# Nanobody swaps against the exodeoxyribonuclease 7 small subunit

The starting design was a 118-residue nanobody that lay against a largely helical surface of its target, the small subunit of exodeoxyribonuclease 7, using both its CDR loops and its framework.

Target: MPKPSQSSPPASSDPNADVAALGYEEARDELVTVVARLEAGAATLEESLALWERGEALATRCQEWLDGARERLSAVRDTAARTTDTTDDDEEIR

Starting nanobody: QVQLQESGGGLVQPGGSLRLSCIASGRTSEQDFMGWFRQVPGKERTFVSGIFGSLVFSYYVNSVKGRFTISRDRAKNTVYLQMNSLKPEDTAVYYCAAYVKEESKEYWGQGTQVTVSS

Numbering runs sequentially along each chain and follows no antibody scheme. All structures and outcomes here were computed, by predicting each complex and scoring its interface, and none was measured.

The target's Trp52 lay among the binder's Phe33, Phe37, Tyr59 and Ala97. In CDR2, Phe52 covered target Leu31, Val35, Gly55, Glu56 and Ala59. Framework aromatics met target Leu38 and Leu45, while the binder's Asn62 and Lys65 held target Glu39. Each variant was compared with the template, the best design up to that point, beginning with this one.

## Phenylalanine in place of Tyr99

With phenylalanine in place of Tyr99 in CDR3, the design ranked worse. The tyrosine had rested against target Glu53 and hydrogen-bonded to it. Phenylalanine lacks the hydroxyl, which may have mattered in this setting, but the variant could not be placed reliably enough to tell.

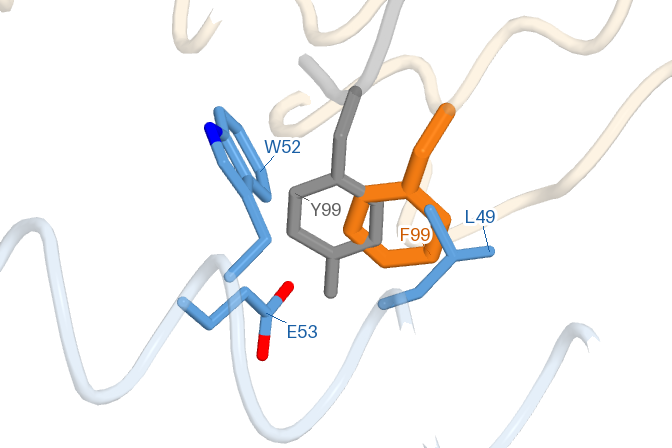
Phenylalanine (orange) in place of the binder's Tyr99 (gray), with target Leu49, Trp52 and Glu53 in blue. The close-ups each come from a single predicted structure, whose polar contacts are dashed; only those that persist from model to model count as bonds in the text.

## Threonine in place of Phe52

Threonine in place of Phe52 in CDR2 was predicted to bind worse, and its position on the target was uncertain. A short, partly polar side chain probably could not span the patch from target Leu31 to Ala59 as the ring had.

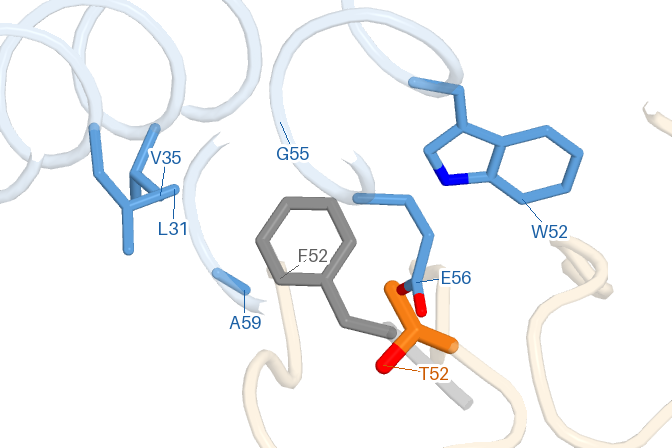
Threonine in place of Phe52, laid onto the earlier pose, with target Leu31, Val35, Trp52 and Ala59.

## Leucine in place of Phe52

Leucine in place of Phe52 was inferior by the score, with no dependable binding mode. It preserved the hydrophobic character, so the patch around target Val35 and Gly55 may also need the reach and flat face of a ring.

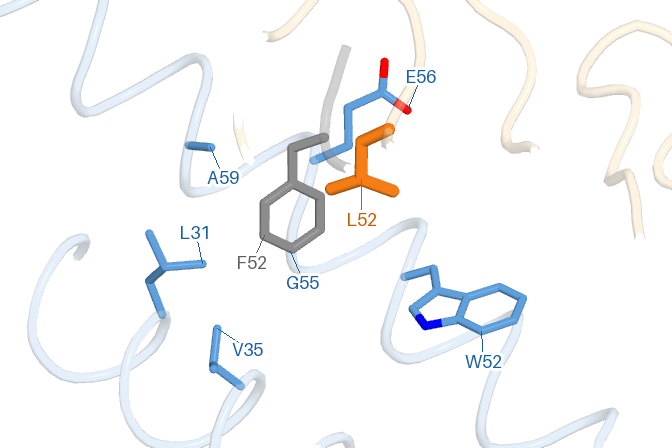
Leucine in place of Phe52, with target Leu31, Val35, Gly55 and Ala59.

## Tryptophan in place of Phe52

The modelled interface deteriorated with tryptophan in place of Phe52. The pose was again unresolved. Target Gly55 and Ala59 offer a shallow surface that could suit a phenyl ring, and the larger indole perhaps overfilled the space there.

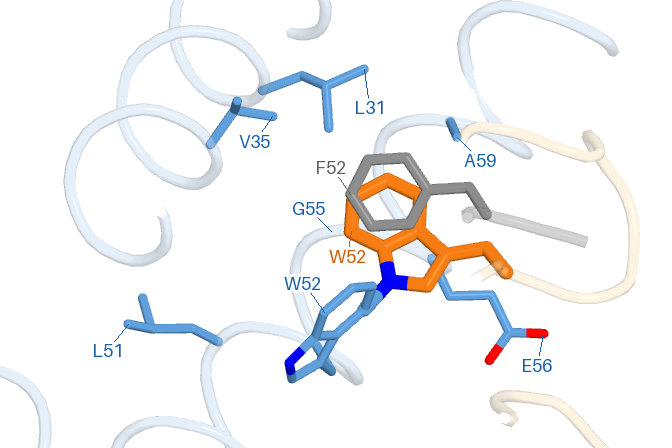
Tryptophan in place of Phe52, with target Leu31, Val35, Gly55 and Ala59.

## Glutamate in place of Ala97

Predicted affinity decreased with glutamate in place of Ala97, at the base of CDR3. The alanine's methyl had sat against target Trp52. No convincing complex emerged, plausibly because a longer, charged side chain was hard to bury there.

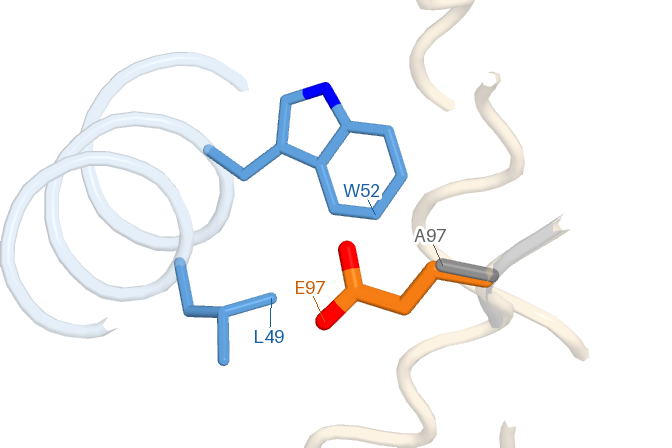
Glutamate in place of Ala97, laid onto the earlier pose, with target Leu49 and Trp52.

## Valine in place of Met34

Valine in place of Met34 in CDR1 ranked worse and left the docking uncertain. The methionine had only grazed target Trp52, so its contacts explain little. This side chain usually faces the nanobody's core, and the effect may have been indirect.

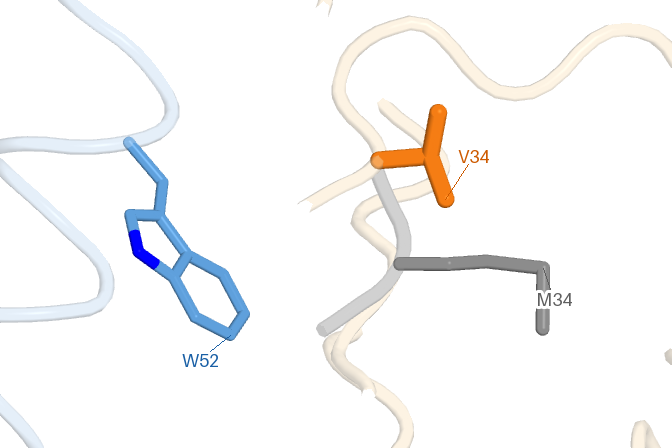
Valine in place of Met34, with target Trp52.

## Isoleucine in place of Glu106

With isoleucine in place of Glu106 in CDR3, the modelled interface improved. The glutamate had merely brushed target Leu49, whereas isoleucine settled against both Leu49 and Trp52. A hydrocarbon side chain likely suited these nonpolar neighbours better than a carboxylate. The binder's Glu44 also gained contact with target Leu45, and this variant became the template.

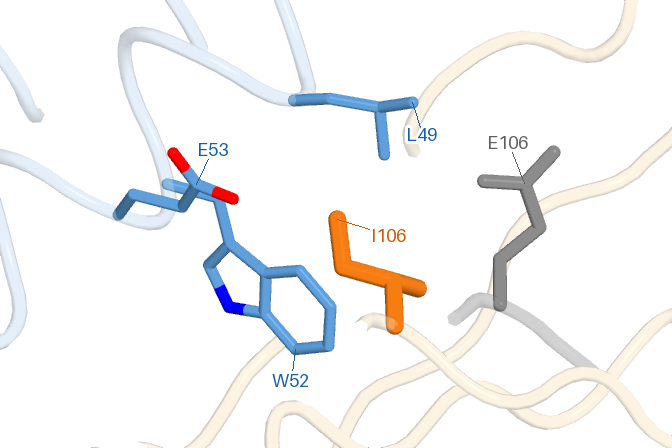
Isoleucine in place of Glu106, with target Leu49, Trp52 and Glu53.

## Tyrosine, aspartate and histidine at 33, 35 and 52

Tyrosine in place of Phe33, aspartate in place of Gly35 and histidine in place of Phe52 together ranked far worse, with no trustworthy pose. In CDR1, Phe33 had lain against target Trp52 and Glu56, and Gly35 had skimmed Trp52. Added polarity there and in CDR2 may have spoiled the nonpolar fit, though no single swap can be blamed.

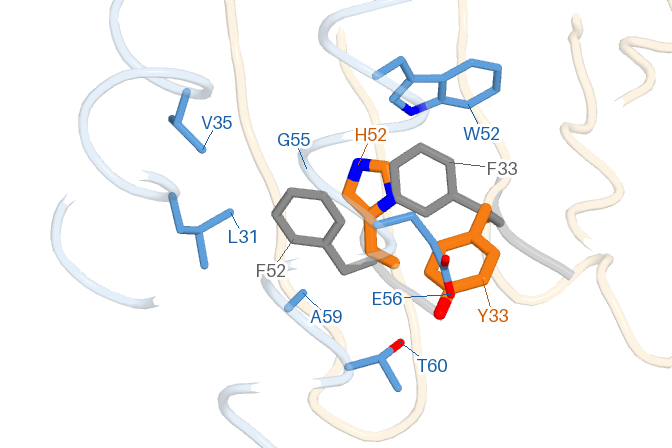
Histidine in place of Phe52 and tyrosine in place of Phe33, laid onto the earlier pose, with target Val35, Trp52, Glu56 and Thr60.

## Valine, isoleucine and glycine at 52, 55 and 59

Predicted affinity decreased sharply with valine in place of Phe52, isoleucine in place of Leu55 and glycine in place of Tyr59, all in CDR2. Leu55 had met target Ala59 and Gln63, while Tyr59 had covered target Val35 and Leu38 and hydrogen-bonded to Trp52. Losing both rings probably removed too much surface, but the complex was poorly defined and the swaps cannot be separated.

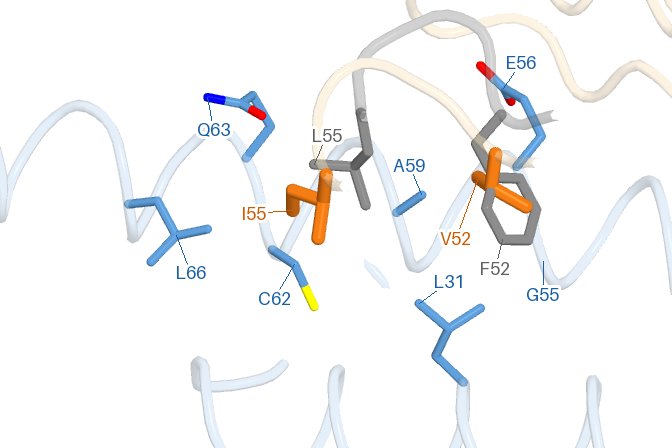
Valine in place of Phe52 and isoleucine in place of Leu55, with target Leu31, Ala59, Cys62 and Gln63.

## Methionine in place of Ala97

Methionine in place of Ala97 was inferior by the score. It still touched target Trp52, and the binder's Phe52 now did too. However, framework Phe37 lost target Leu49, and framework Glu44 lost both its packing and its backbone hydrogen bond with target Leu45. The extra bulk may have eased the framework away.

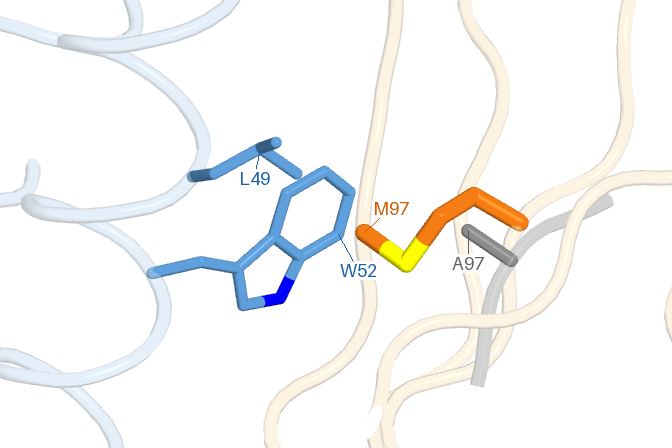
Methionine in place of Ala97, with target Leu49 and Trp52.

## Phenylalanine, arginine and valine at 99, 101 and 106

Phenylalanine in place of Tyr99, arginine in place of Lys101 and valine in place of Ile106 left the ranking essentially unchanged, and the template stayed. Within CDR3, valine kept target Leu49 but lost Trp52, and arginine traded a glancing contact with target Glu56 for one with Thr60. Phenylalanine rested on target Glu53 as tyrosine had. In this template Tyr99 made no hydrogen bond there, which may explain why losing its hydroxyl was now tolerable, although the other swaps could have compensated.

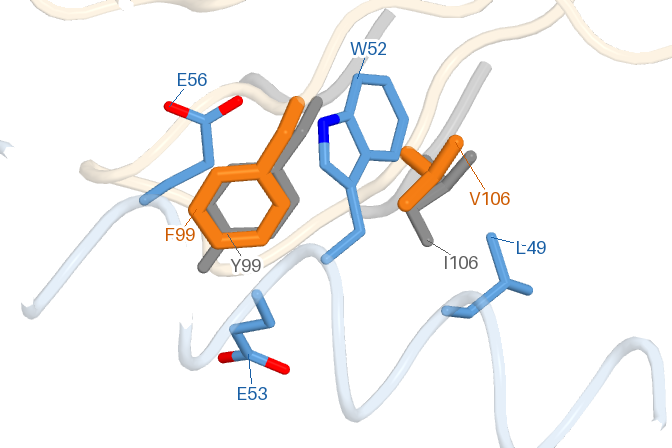
Phenylalanine in place of Tyr99 and valine in place of Ile106, with target Leu49, Trp52, Glu53 and Glu56.

## Tryptophan in place of Ala97

Tryptophan in place of Ala97 was predicted to bind far worse and could not be docked with confidence. Taken with glutamate and methionine, this suggested that target Trp52 left room for little more than a methyl.

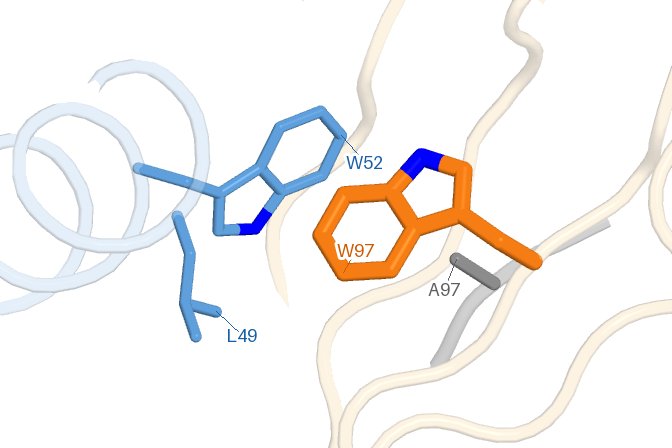
Tryptophan in place of Ala97, with target Leu49 and Trp52.

## Serine in place of Gly53

Predicted affinity increased with serine in place of Gly53 in CDR2. The glycine's original backbone hydrogen bond to target Glu56 had not persisted in the template. Serine restored it and added a side-chain bond, its hydroxyl being a natural partner for a carboxylate. The binder's Tyr59 also gained packing against target Trp52. The swap was carried forward.

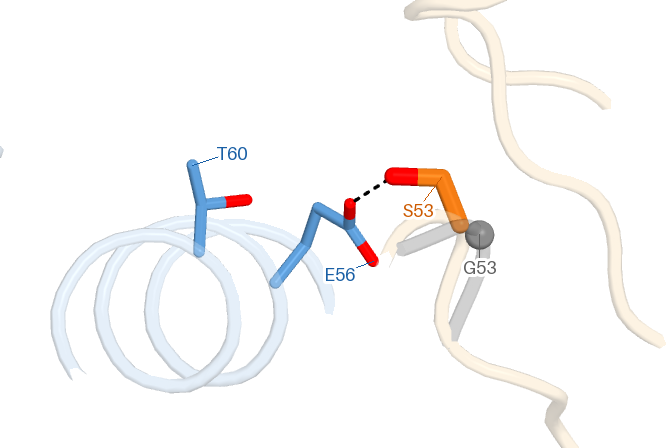
Serine in place of Gly53, with target Glu56 and Thr60.

## Tyrosine in place of Phe33

The modelled interface deteriorated with tyrosine in place of Phe33 in CDR1. The new residue kept target Glu56 and hydrogen-bonded to Thr60, but left Trp52, against which the binder's Tyr59 also stopped packing. The new bond apparently did not repay the ring's departure from the tryptophan.

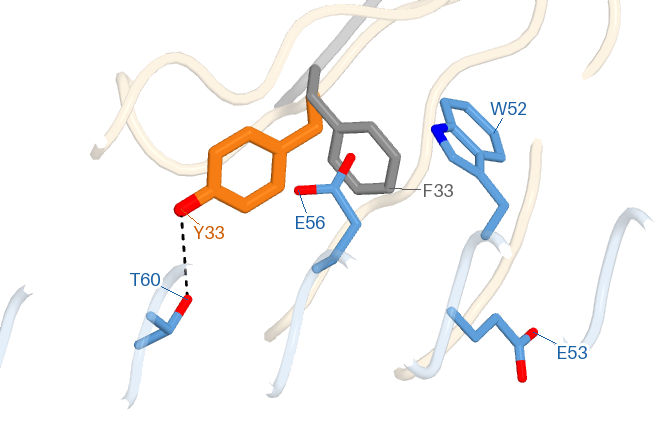
Tyrosine in place of Phe33, with target Trp52, Glu53, Glu56 and Thr60.

## Alanine in place of Phe33

Alanine in place of Phe33 was superior by the score. Despite its size, it kept both target Trp52 and Glu56. In CDR2, Ser54 gained a hydrogen bond to the backbone of target Ala59, while Leu55 reached target Cys62 and formed a backbone hydrogen bond with Gln63. Removing the ring may have let that loop settle closer. The binder's Tyr59 lost its packing against Trp52 here too, so that loss alone did not explain the tyrosine variant. This design became the template.

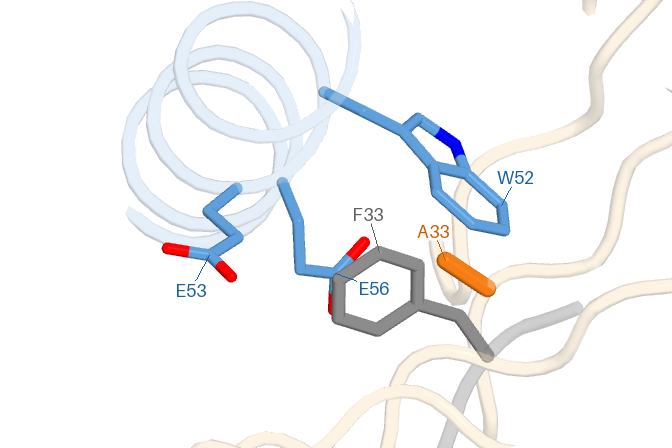
Alanine in place of Phe33, with target Trp52, Glu53 and Glu56.

## Leucine, alanine and aspartate at 32, 54 and 100

With leucine in place of Asp32, alanine in place of Ser54 and aspartate in place of Val100, the design ranked better, and all were kept. In CDR2, Ala54 gave up the serine's hydrogen bond but nestled against target Ala59 as well as Gln63. Leu32 in CDR1 grazed target Glu56, where the aspartate had made no lasting contact, and position 100 in CDR3 stayed clear of the target. The binder's Tyr59 regained its packing against Trp52, and Lys101 exchanged a hydrogen bond to target Thr60 for packing against Glu56 and Thr60. No swap can be credited alone.

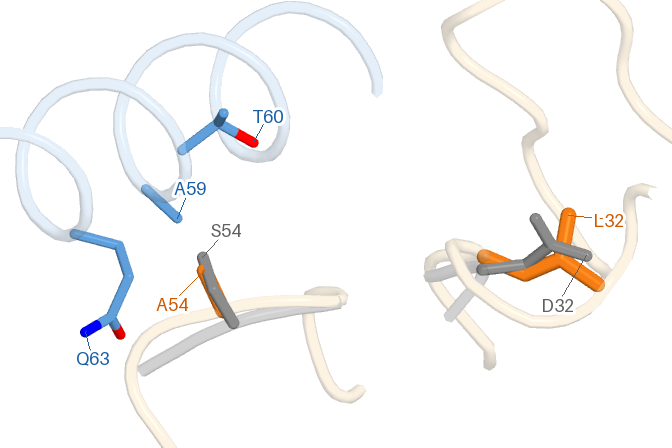
Alanine in place of Ser54 and leucine in place of Asp32, with target Ala59, Thr60 and Gln63.

## The final design and what the target wants

That variant was the best overall, ranking far better than the start with a confidently predicted interface. It carried Leu32, Ala33, Ser53, Ala54, Asp100 and Ile106.

Final nanobody: QVQLQESGGGLVQPGGSLRLSCIASGRTSEQLAMGWFRQVPGKERTFVSGIFSALVFSYYVNSVKGRFTISRDRAKNTVYLQMNSLKPEDTAVYYCAAYDKEESKIYWGQGTQVTVSS

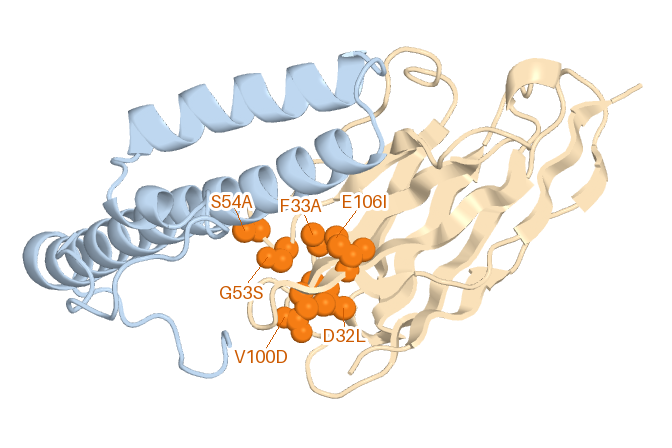
The final complex, with the target pale blue, the binder pale orange and side chains that differ from the start as orange spheres.

The predictions favor a close, mostly nonpolar fit around target Trp52, with alanines at binder positions 33 and 97 and a hydrophobic residue such as isoleucine at 106 that also reaches target Leu49. Binder position 52 did best as phenylalanine, spanning target Leu31, Val35, Gly55 and Ala59. The binder's Tyr59 and its framework aromatics Phe37, Phe47 and Trp108 completed the cover over target Leu38, Leu45 and Leu49, though none was tested singly.

The modelled polar contacts favor partners for the target's glutamates: Ser53 and Lys101 at Glu56, and the untested Asn62 and Lys65 at Glu39. The predictions argue against enlarging the binder's Ala97, replacing its Phe52, putting tyrosine at 33 or valine at 34, and removing Tyr99's hydroxyl where it bonds to target Glu53.